Tuning a nanobody against an Entamoeba NTF2-related export protein

The starting design is a 124-residue nanobody that lays its CDR2 and CDR3 loops across a mostly helical face of an NTF2-related export protein from Entamoeba. Every structure and outcome here is a computed prediction, with no experimental measurement behind it.

Target: MSSAEESITQTAIAAHEFVQLYYALFQSRVDELLKMYHQQAVSNWNGNFFSGIAQIRNHLISLTPGKYDIETYDSQPIGDLAQGGSLLFIVTGRVKYNNNENNSREFYHQFILSRSSENVWFIVSENFRLLR

Starting nanobody: QVQLVESGGGLVQTGDSLRLSCAASGRTVSNYNMGWFRQAPGKERELVAAIIEAFGVAYYADFAKGRFTISRDNAKNMLYLRMSSLKPEDTAVYYCAAFRYWKLGNLVKQVDYWGQGTQVTVSS

Structure prediction before any mutation:
């Protein structure tokens, strides 16, 4: 298998799996979810900036638990796929707090993932926004 | 082609620990995610835990959290499940599985290769 064919295959696998896995872990296993982040990842949550895994960990642990219902998602390659490439994900949906329909908000969630030389994908950039 | 052979099952008592092993072989086995499933008599086969190689993370069923640990040694082509604090309801045949894609829900139908299974019986 050529390097380009392998890269395309690995990109397709990552795109297929990411959104389902992220929210499953986010809702249940933040400790395991943190392994999906690059050590130097950056994350913005409703205008609050977090840089590096330690700040991101502290923020994720501080969040009120919610049930995330995904309504749409898209994935898109970024840059030169022959050179490894990155993936953009855009997710929209609703989060419900305390199992209460009256306590739900729309959200927008954006990720950029990059692949290591060992074919493991990491979140390098994230933007989360509660809307309504 | 991938072949999977489980071992380590047996009869244990409530509260005991047990370690299951799965020897994987085949040229393409490194291209697969791997996991453990179980099937109790009269019940459908269900996920216990899986390792998702694309992201280097493990996913656990709710009943397994805090009690079971999945690990994979790619150099030896081995998958392990360490089970602790075992309960009678953990009694089942445990299957090693290999699959290409993670899909939340209905993962059983995404499995490409199954092992033959190893019986775990937990007595009161």
């Amino acid at each position: 298998m050529s390097s380009a064919e392998e890269s395309i295959t690995q990109t397709a696998i990552a795109a297929h799996e990411f959104v389902q896995l992220y929210y499953a872990l986010f809702q249940s296993r933040v400790d395991e979810l943190l392994k999906m982040y690059h050590q130097q990842a950056v994350s913005n949550w409703n205008g609050n900036f977090f840089s590096g895994i330690a700040q991101i960990r502290n923020h994720l642990i501080s969040l009120t638990p919610g049930k995330y219902d995904i309504e749409t998602y898209d994935s898109q390659p970024i840059g030169d796929l022959a050179q490894g490439g990155s993936l953009l994900f855009i997710v929209t949906g609703r989060v419900k707090y305390n199992n209460n329909e009256n306590n739900s908000r729309e959200f927008y969630h954006q990720f950029i993932l990059s692949r290591s030389s060992e074919n493991v994908w990491f979140i390098v950039s994230e933007n989360f926004r509660l809307l309504r | 082609q991938v072949q999977l052979v489980e071992s380590g099952g047996g009869l244990v008592q409530t509260g005991d620990s047990l370690r299951l092993s799965c020897a994987a072989s085949g040229r393409t086995v490194s291209n697969y995610n791997m996991g453990w499933f179980r099937q109790a008599p009269g019940k459908e086969r269900e996920l216990v835990a899986a390792i998702i190689e694309a992201f280097g993370v493990a996913y656990y069923a709710d009943f397994a959290k805090g009690r079971f640990t999945i690990s994979r040694d790619n150099a030896k082509n081995m998958l392990y499940l360490r089970m602790s604090s075992l309960k009678p309801e953990d009694t089942a045949v445990y299957y090693c599985a290999a699959f290409r894609y993670w899909k939340l829900g209905n993962l059983v139908k995404q499995v490409d290769y199954w092992g033959q299974g190893t019986q775990v019986t937990v007595s009161s």

Residues are numbered sequentially along each chain, without an antibody numbering scheme. In the binder's CDR2, Phe55 nestles among the target's Ala14, Glu17, Phe18, Leu21, Met36 and Trp121, while the backbones of Ala54 and Ala58 hydrogen-bond to the target's Trp121 and Glu32. CDR3 follows the target helix from Ile13 to Leu21. Each round mutates the template, meaning the best design so far, initially this one.

Are Val57 to Met and Arg100 to Tyr expected to raise or lower affinity? The binder's Val57 rests on the target's Leu21 and Leu25, while Arg100 only grazes Glu17. They are expected to lower it sharply. Met57 moves over to the target's Lys35 and Met36, Tyr100 meets Ile13, and the backbone bond to Glu32 disappears. The longer methionine may unseat CDR2, though either mutation could be responsible.

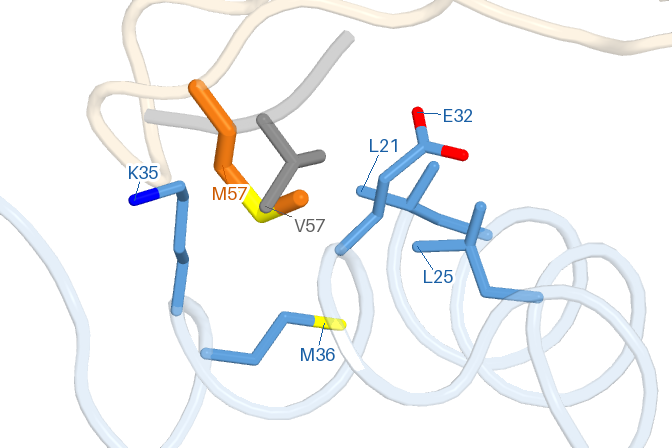
Val57 to Met beside the target's Leu21, Leu25, Lys35 and Met36, with the old side chain gray, the new one orange and target residues blue. Dashes in these pictures mark polar contacts in a single prediction; the description keeps to bonds found in a majority of the models.

Do Ala58 to Ile and Lys103 to Arg reduce predicted binding? Ala58 holds the target's Glu32 through its backbone, and Lys103 brushes Gln20. No, predicted binding holds about level, and the template stays. Ile58 keeps the bond, which needs no particular side chain, and Arg103 remains peripheral. New contacts with the target's Arg29, including a salt bridge from the binder's Asp62, bring no net gain.

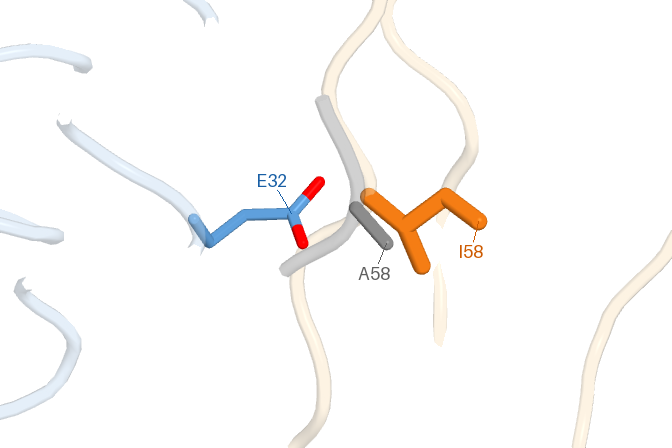
Ala58 to Ile next to the target's Glu32.

With Phe55 to Tyr, Gly56 to Pro and Tyr59 to Lys, is the modelled binding tighter or looser? Phe55 fills its largely hydrophobic pocket, Gly56 skims the target's Lys35 and Val120, and Tyr59 leans on Ala24. It is far looser, with no reliable placement for the nanobody. A buried hydroxyl, a proline-stiffened loop and a lost aromatic ring are all plausible causes.

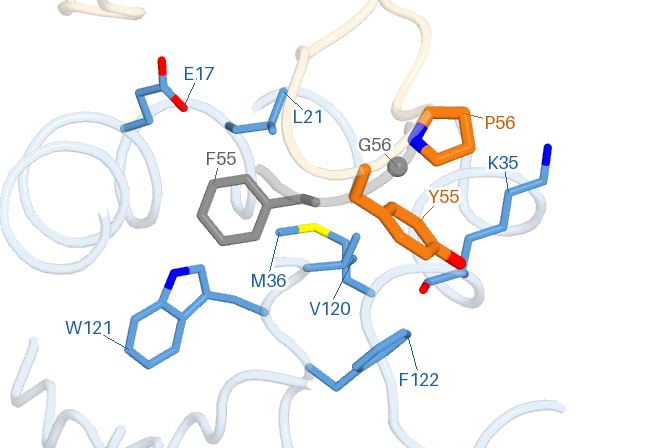
Phe55 to Tyr and Gly56 to Pro, overlaid on the template's pose near the target's Leu21, Met36 and Trp121.

If we change Ala54 to Ile, Ala58 to Tyr and Tyr59 to Ile, do we lose predicted affinity? The alanines make backbone bonds to the target's Trp121 and Glu32, and Tyr59 touches Ala24. Yes, it falls. Both bonds survive and Ile54 reaches the target's Ile13 and Ala14, but Ile59 makes little contact and the binder's Val57 leaves Leu21. Extra bulk may disturb the loop's seating.

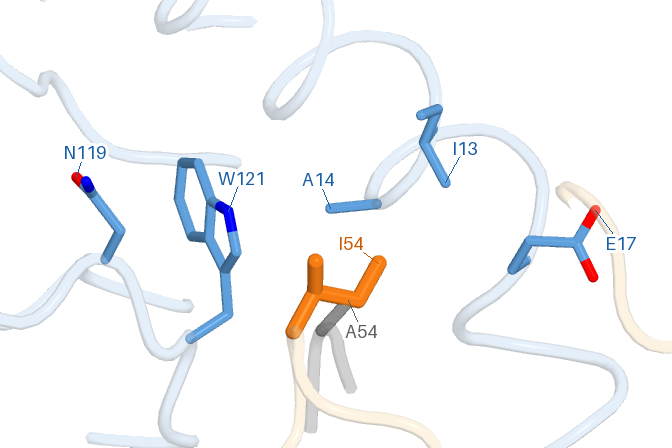
Ala54 to Ile among the target's Ile13, Ala14 and Trp121.

Would a variant with Glu53 to Arg and Trp102 to Phe be preferred over the template? Glu53 hardly reaches the target's Val120; Trp102 lies against Glu17 and Leu21, with a backbone bond to Glu17. Yes, it is predicted to bind better and becomes the template. Arg53 bonds to the backbone of the target's Asn119, and Phe102 keeps the old contacts while adding a backbone bond to Gln20. The smaller ring may let CDR3 settle closer, and the positive charge may suit the target's nearby Glu118.

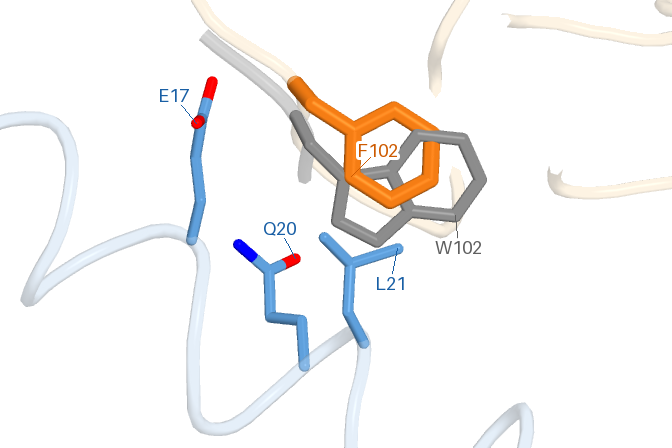
Trp102 to Phe against the target's Glu17, Gln20 and Leu21.

Is the version with Ala58 to Gln and Tyr59 to Lys a better binder in the model? Ala58 still bonds to the target's Glu32, and Tyr59 now just brushes Ala24. No, it is a much poorer one. Gln58 retains the bond, but Lys59 finds no lasting partner, and the binder's Lys65 ends up near the target's Arg29. Positive charge may be unwelcome along this edge.

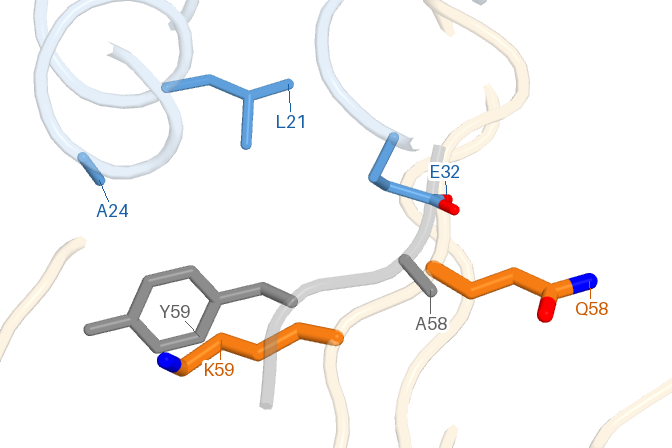
Ala58 to Gln and Tyr59 to Lys near the target's Leu21, Ala24 and Glu32.

Should Val57 to Trp and Ala58 to His strengthen or weaken predicted binding? Val57 is enclosed by the target's Leu21, Leu25, Glu32 and Lys35, with Ala58 bonded to Glu32 next door. They weaken it greatly, and no convincing complex emerges. Tryptophan is probably too large for a hollow that valine fits, although histidine may contribute.

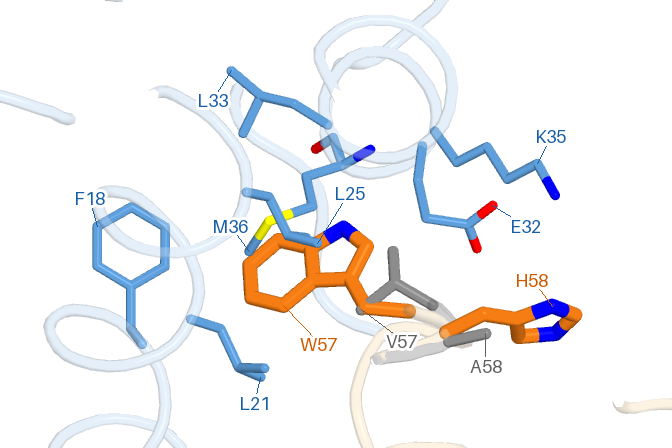
Val57 to Trp and Ala58 to His, overlaid on the template's pose by the target's Leu21, Leu25, Glu32 and Lys35.

Do Met34 to Leu and Lys103 to Phe reduce computed binding? Met34 has no persistent contact with the target, and Lys103 only skirts its Gln20. No, they increase it, and both enter the template. Phe103 settles against the target's Ile13 and His16, and the binder's Phe55 gains Leu113, though Asn33 loses its bond to Glu17. A ring covering the helix surface is the likelier source of the gain, but Leu34, still away from the target, could act indirectly.

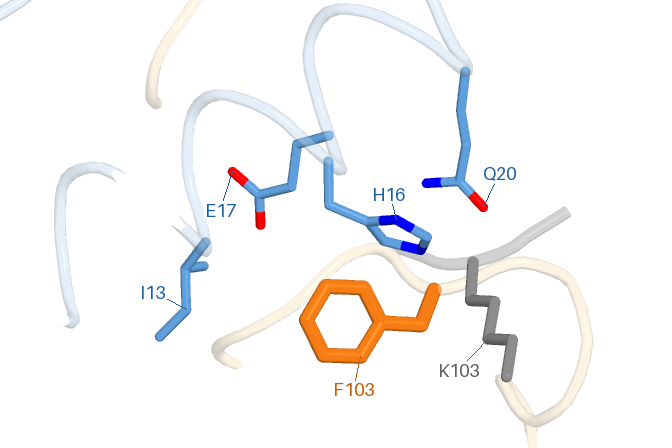
Lys103 to Phe alongside the target's Ile13, His16, Glu17 and Gln20.

Is binding predicted to be tighter or looser after Tyr101 to Phe and Phe102 to Tyr? Tyr101 rests on the target's Ile13; Phe102 lies against Glu17 and Leu21, with backbone bonds to Glu17 and Gln20. Much looser, unfortunately. Phe101 keeps Ile13, while Tyr102 adds a bond to Glu17's backbone but leaves Leu21. The binder's Phe55 and Phe103 also lose some packing. Accommodating the new hydroxyl may cost more than its hydrogen bond returns.

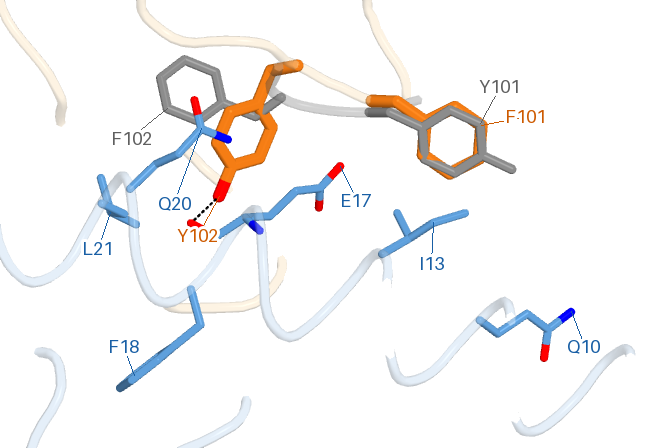
Tyr101 to Phe and Phe102 to Tyr near the target's Ile13, Glu17 and Leu21.

Do we give up predicted affinity with Val57 to Met and Ala58 to His? Val57 now touches the target's Leu21, Leu25, Glu32, Lys35 and Met36, and Ala58 bonds to Glu32. Yes, it drops steeply. Met57 keeps only Leu25 and Met36, the Glu32 bond goes, and the binder's Arg53 releases Asn119. Both Met57 variants lose Leu21 and the Glu32 bond, suggesting that this side chain displaces the loop.

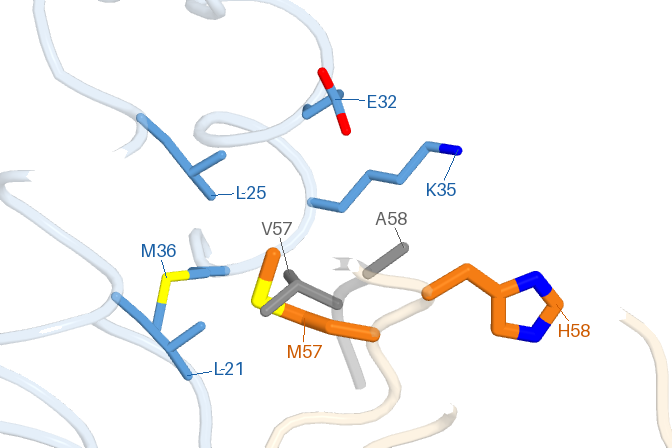
Val57 to Met and Ala58 to His beside the target's Leu21, Leu25, Glu32 and Met36.

Would the model favor Ile52 to Thr, Tyr101 to Glu and Phe102 to Leu? Ile52 and Phe102 both cover the target's Leu21, and Tyr101 covers Ile13. No, the template is predicted to bind far better. The nanobody shifts: Thr52 bonds to the target's Glu17, Glu101 bonds to His16, and Leu102 loses its hold. The new polar contacts apparently cannot replace the hydrophobic ones.

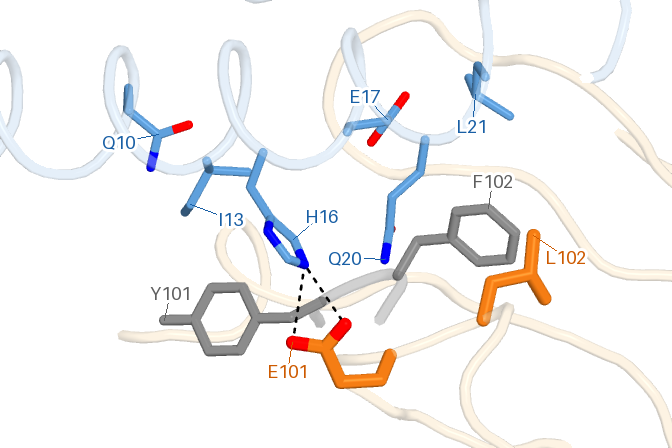
Tyr101 to Glu and Phe102 to Leu near the target's Ile13, His16, Glu17 and Leu21.

Do Thr28 to Asn, Arg53 to Gln and Tyr101 to Asp make a better predicted binder? The binder's Thr28 is off the interface, Arg53 bonds to the target's Asn119, and Tyr101 lies on Ile13. No, they make a poorer one. Asn28 stays clear, Gln53 loses the bond, and Asp101 sits near the target's Glu17. Lost contacts and repulsion between the two acids probably both matter.

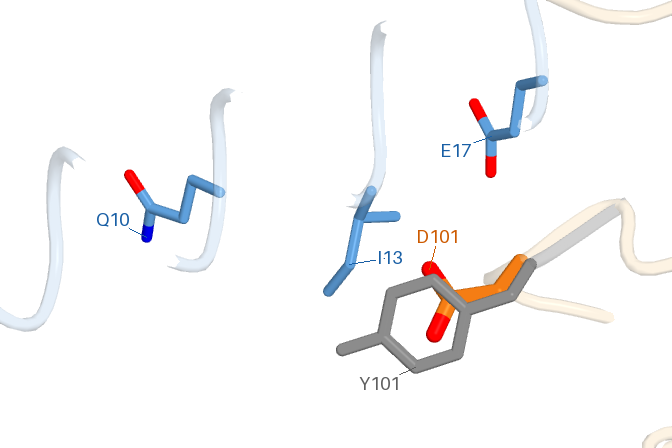
Tyr101 to Asp near the target's Gln10, Ile13 and Glu17.

Are Tyr101 to Asn and Leu104 to His expected to enhance or reduce affinity? Tyr101 contacts the target's Ile13, while Leu104 touches Gln20 and bonds to it through the backbone. They are expected to reduce it. Asn101 scarcely reaches Ile13, His104 moves to the target's His16, and the binder's Phe103 gains contacts along the helix. Losing the ring over Ile13 is a plausible cost, though the mutations are not tested separately.

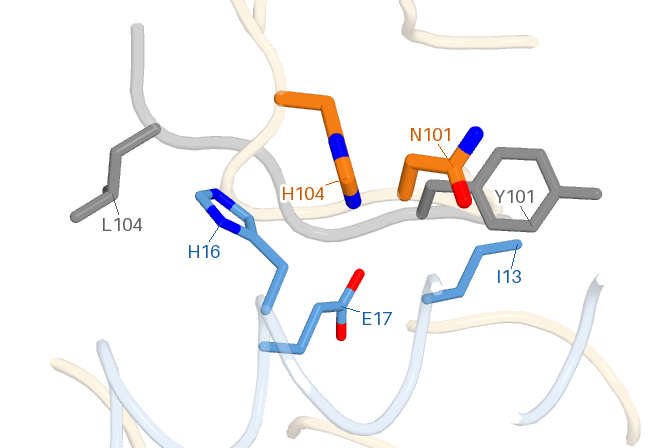
Tyr101 to Asn and Leu104 to His by the target's Ile13, His16 and Glu17, with the old binder overlaid on the new pose.

Do Phe55 to Met and Tyr59 to Trp weaken modelled binding? Phe55 occupies the pocket lined by the target's Phe18, Leu21, Met36, Leu113 and Trp121, and Tyr59 lies over Leu21 and Ala24. Yes, severely, leaving no dependable binding position. Flexible methionine may fill the pocket less well than a flat ring, and tryptophan may crowd the helix.

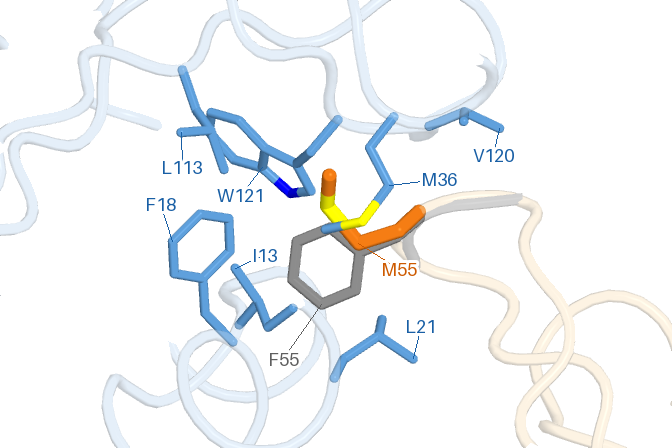
Phe55 to Met among the target's Phe18, Leu21, Met36, Leu113 and Trp121.

Do Phe55 to Val, Tyr101 to Leu and Phe102 to Arg tighten or loosen the predicted grip? These rings contact the target's Trp121 pocket, Ile13 and Leu21, respectively. They loosen it drastically, and the model cannot place the nanobody with confidence. Removing three aromatic contacts together probably strips away too much, though their individual shares are unknown.

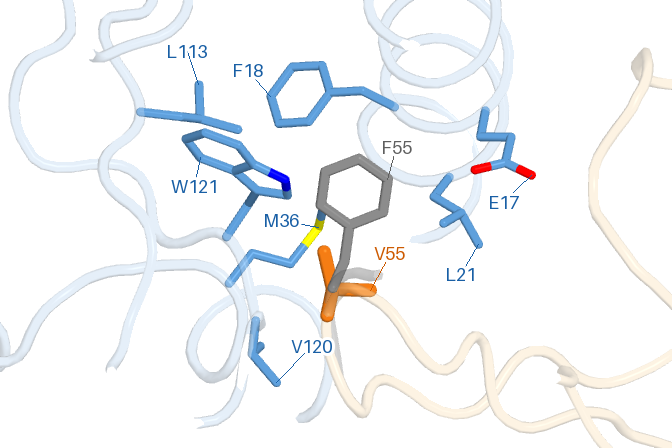
Phe55 to Val, overlaid on the template's pose near the target's Phe18, Leu21, Met36 and Trp121.

If we change Val57 to Ile and Leu104 to Ser, is predicted affinity lost? Val57 sits in the hollow by the target's Leu21, Leu25 and Glu32, and Leu104 holds Gln20. Yes, it falls a long way. Ile57 loses Leu25 and Glu32, Ser104 disengages, and the binder's Phe102 gives up its packing and its Gln20 bond. Both loops are disturbed, so either the larger residue at 57 or the smaller one at 104 could be the cause.

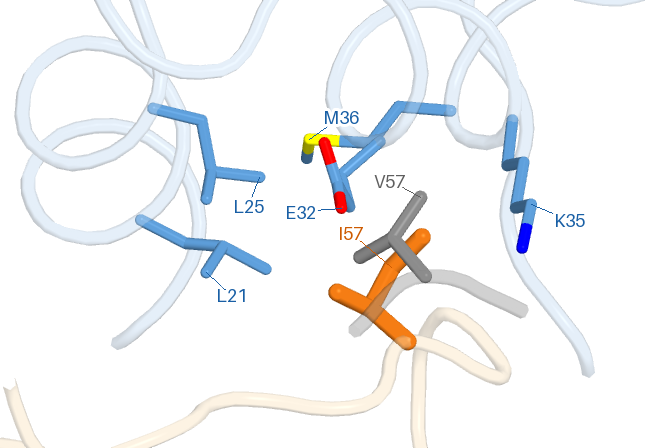
Val57 to Ile among the target's Leu21, Leu25, Glu32, Lys35 and Met36.

Would Gly56 to Arg, Leu104 to His and Asn106 to Asp be preferred over the template? Gly56 skims the target's Glu32, Lys35 and Val120, Leu104 holds Gln20, and Asn106 is off the interface. Yes, this variant is predicted to bind better, and all three are kept. Arg56 forms a salt bridge with the target's Glu118 and lies against Val120, while the binder's Asn31 and Arg53 gain bonds to Gln10. His104 makes only glancing contact and Asp106 nothing steady, so Arg56 is the likeliest contributor, though it is never tested alone.

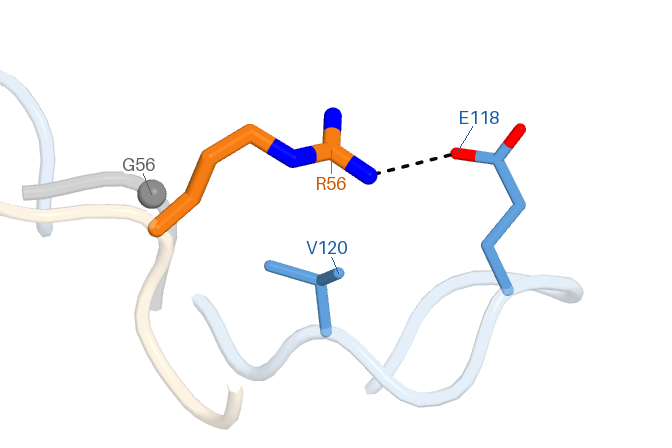
Gly56 to Arg with the target's Glu118 and Val120.

That design is the best overall, with a confidently modelled interface and far better predicted binding than the start. It carries Met34 to Leu, Glu53 to Arg, Gly56 to Arg, Trp102 to Phe, Lys103 to Phe, Leu104 to His and Asn106 to Asp.

Final nanobody: QVQLVESGGGLVQTGDSLRLSCAASGRTVSNYNLGWFRQAPGKERELVAAIIRAFRVAYYADFAKGRFTISRDNAKNMLYLRMSSLKPEDTAVYYCAAFRYFFHGDLVKQVDYWGQGTQVTVSS

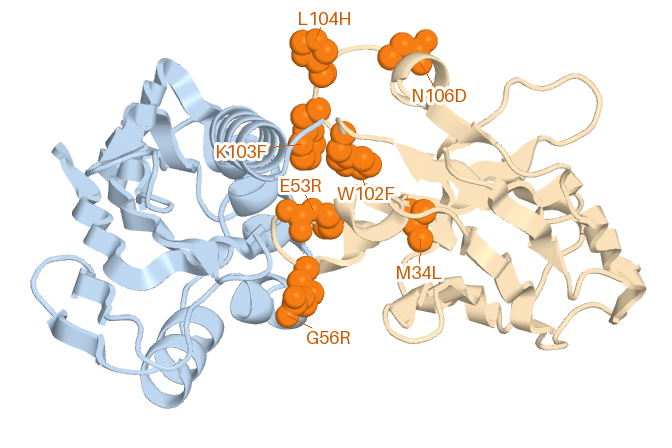
The final complex, with the target pale blue, the binder pale orange and side chains that differ from the start as orange spheres.

So what does this target want? The predictions favor a hydrophobic center on the binder: Phe55 in the pocket by the target's Phe18, Met36 and Trp121, compact Val57 against Leu21 and Leu25, and Ile52 on Leu21. Alanines at 54 and 58 suffice for the backbone bonds to Trp121 and Glu32. In CDR3 they favor aromatics, with Tyr101 over the target's Ile13 and phenylalanines at 102 and 103 along the helix around Glu17. At the rim, binder arginines at 53, 56 and 100 suit the target's Asn119, Glu118 and Glu6.

The predictions disfavor variants that replace Phe55 or Tyr59, enlarge Val57, put an acid at 101 or add a hydroxyl to Phe102. Those that bring the binder's Lys65 close to the target's Arg29 also fare poorly. Because every round combines mutations, these preferences remain inferences, strongest where several rounds agree.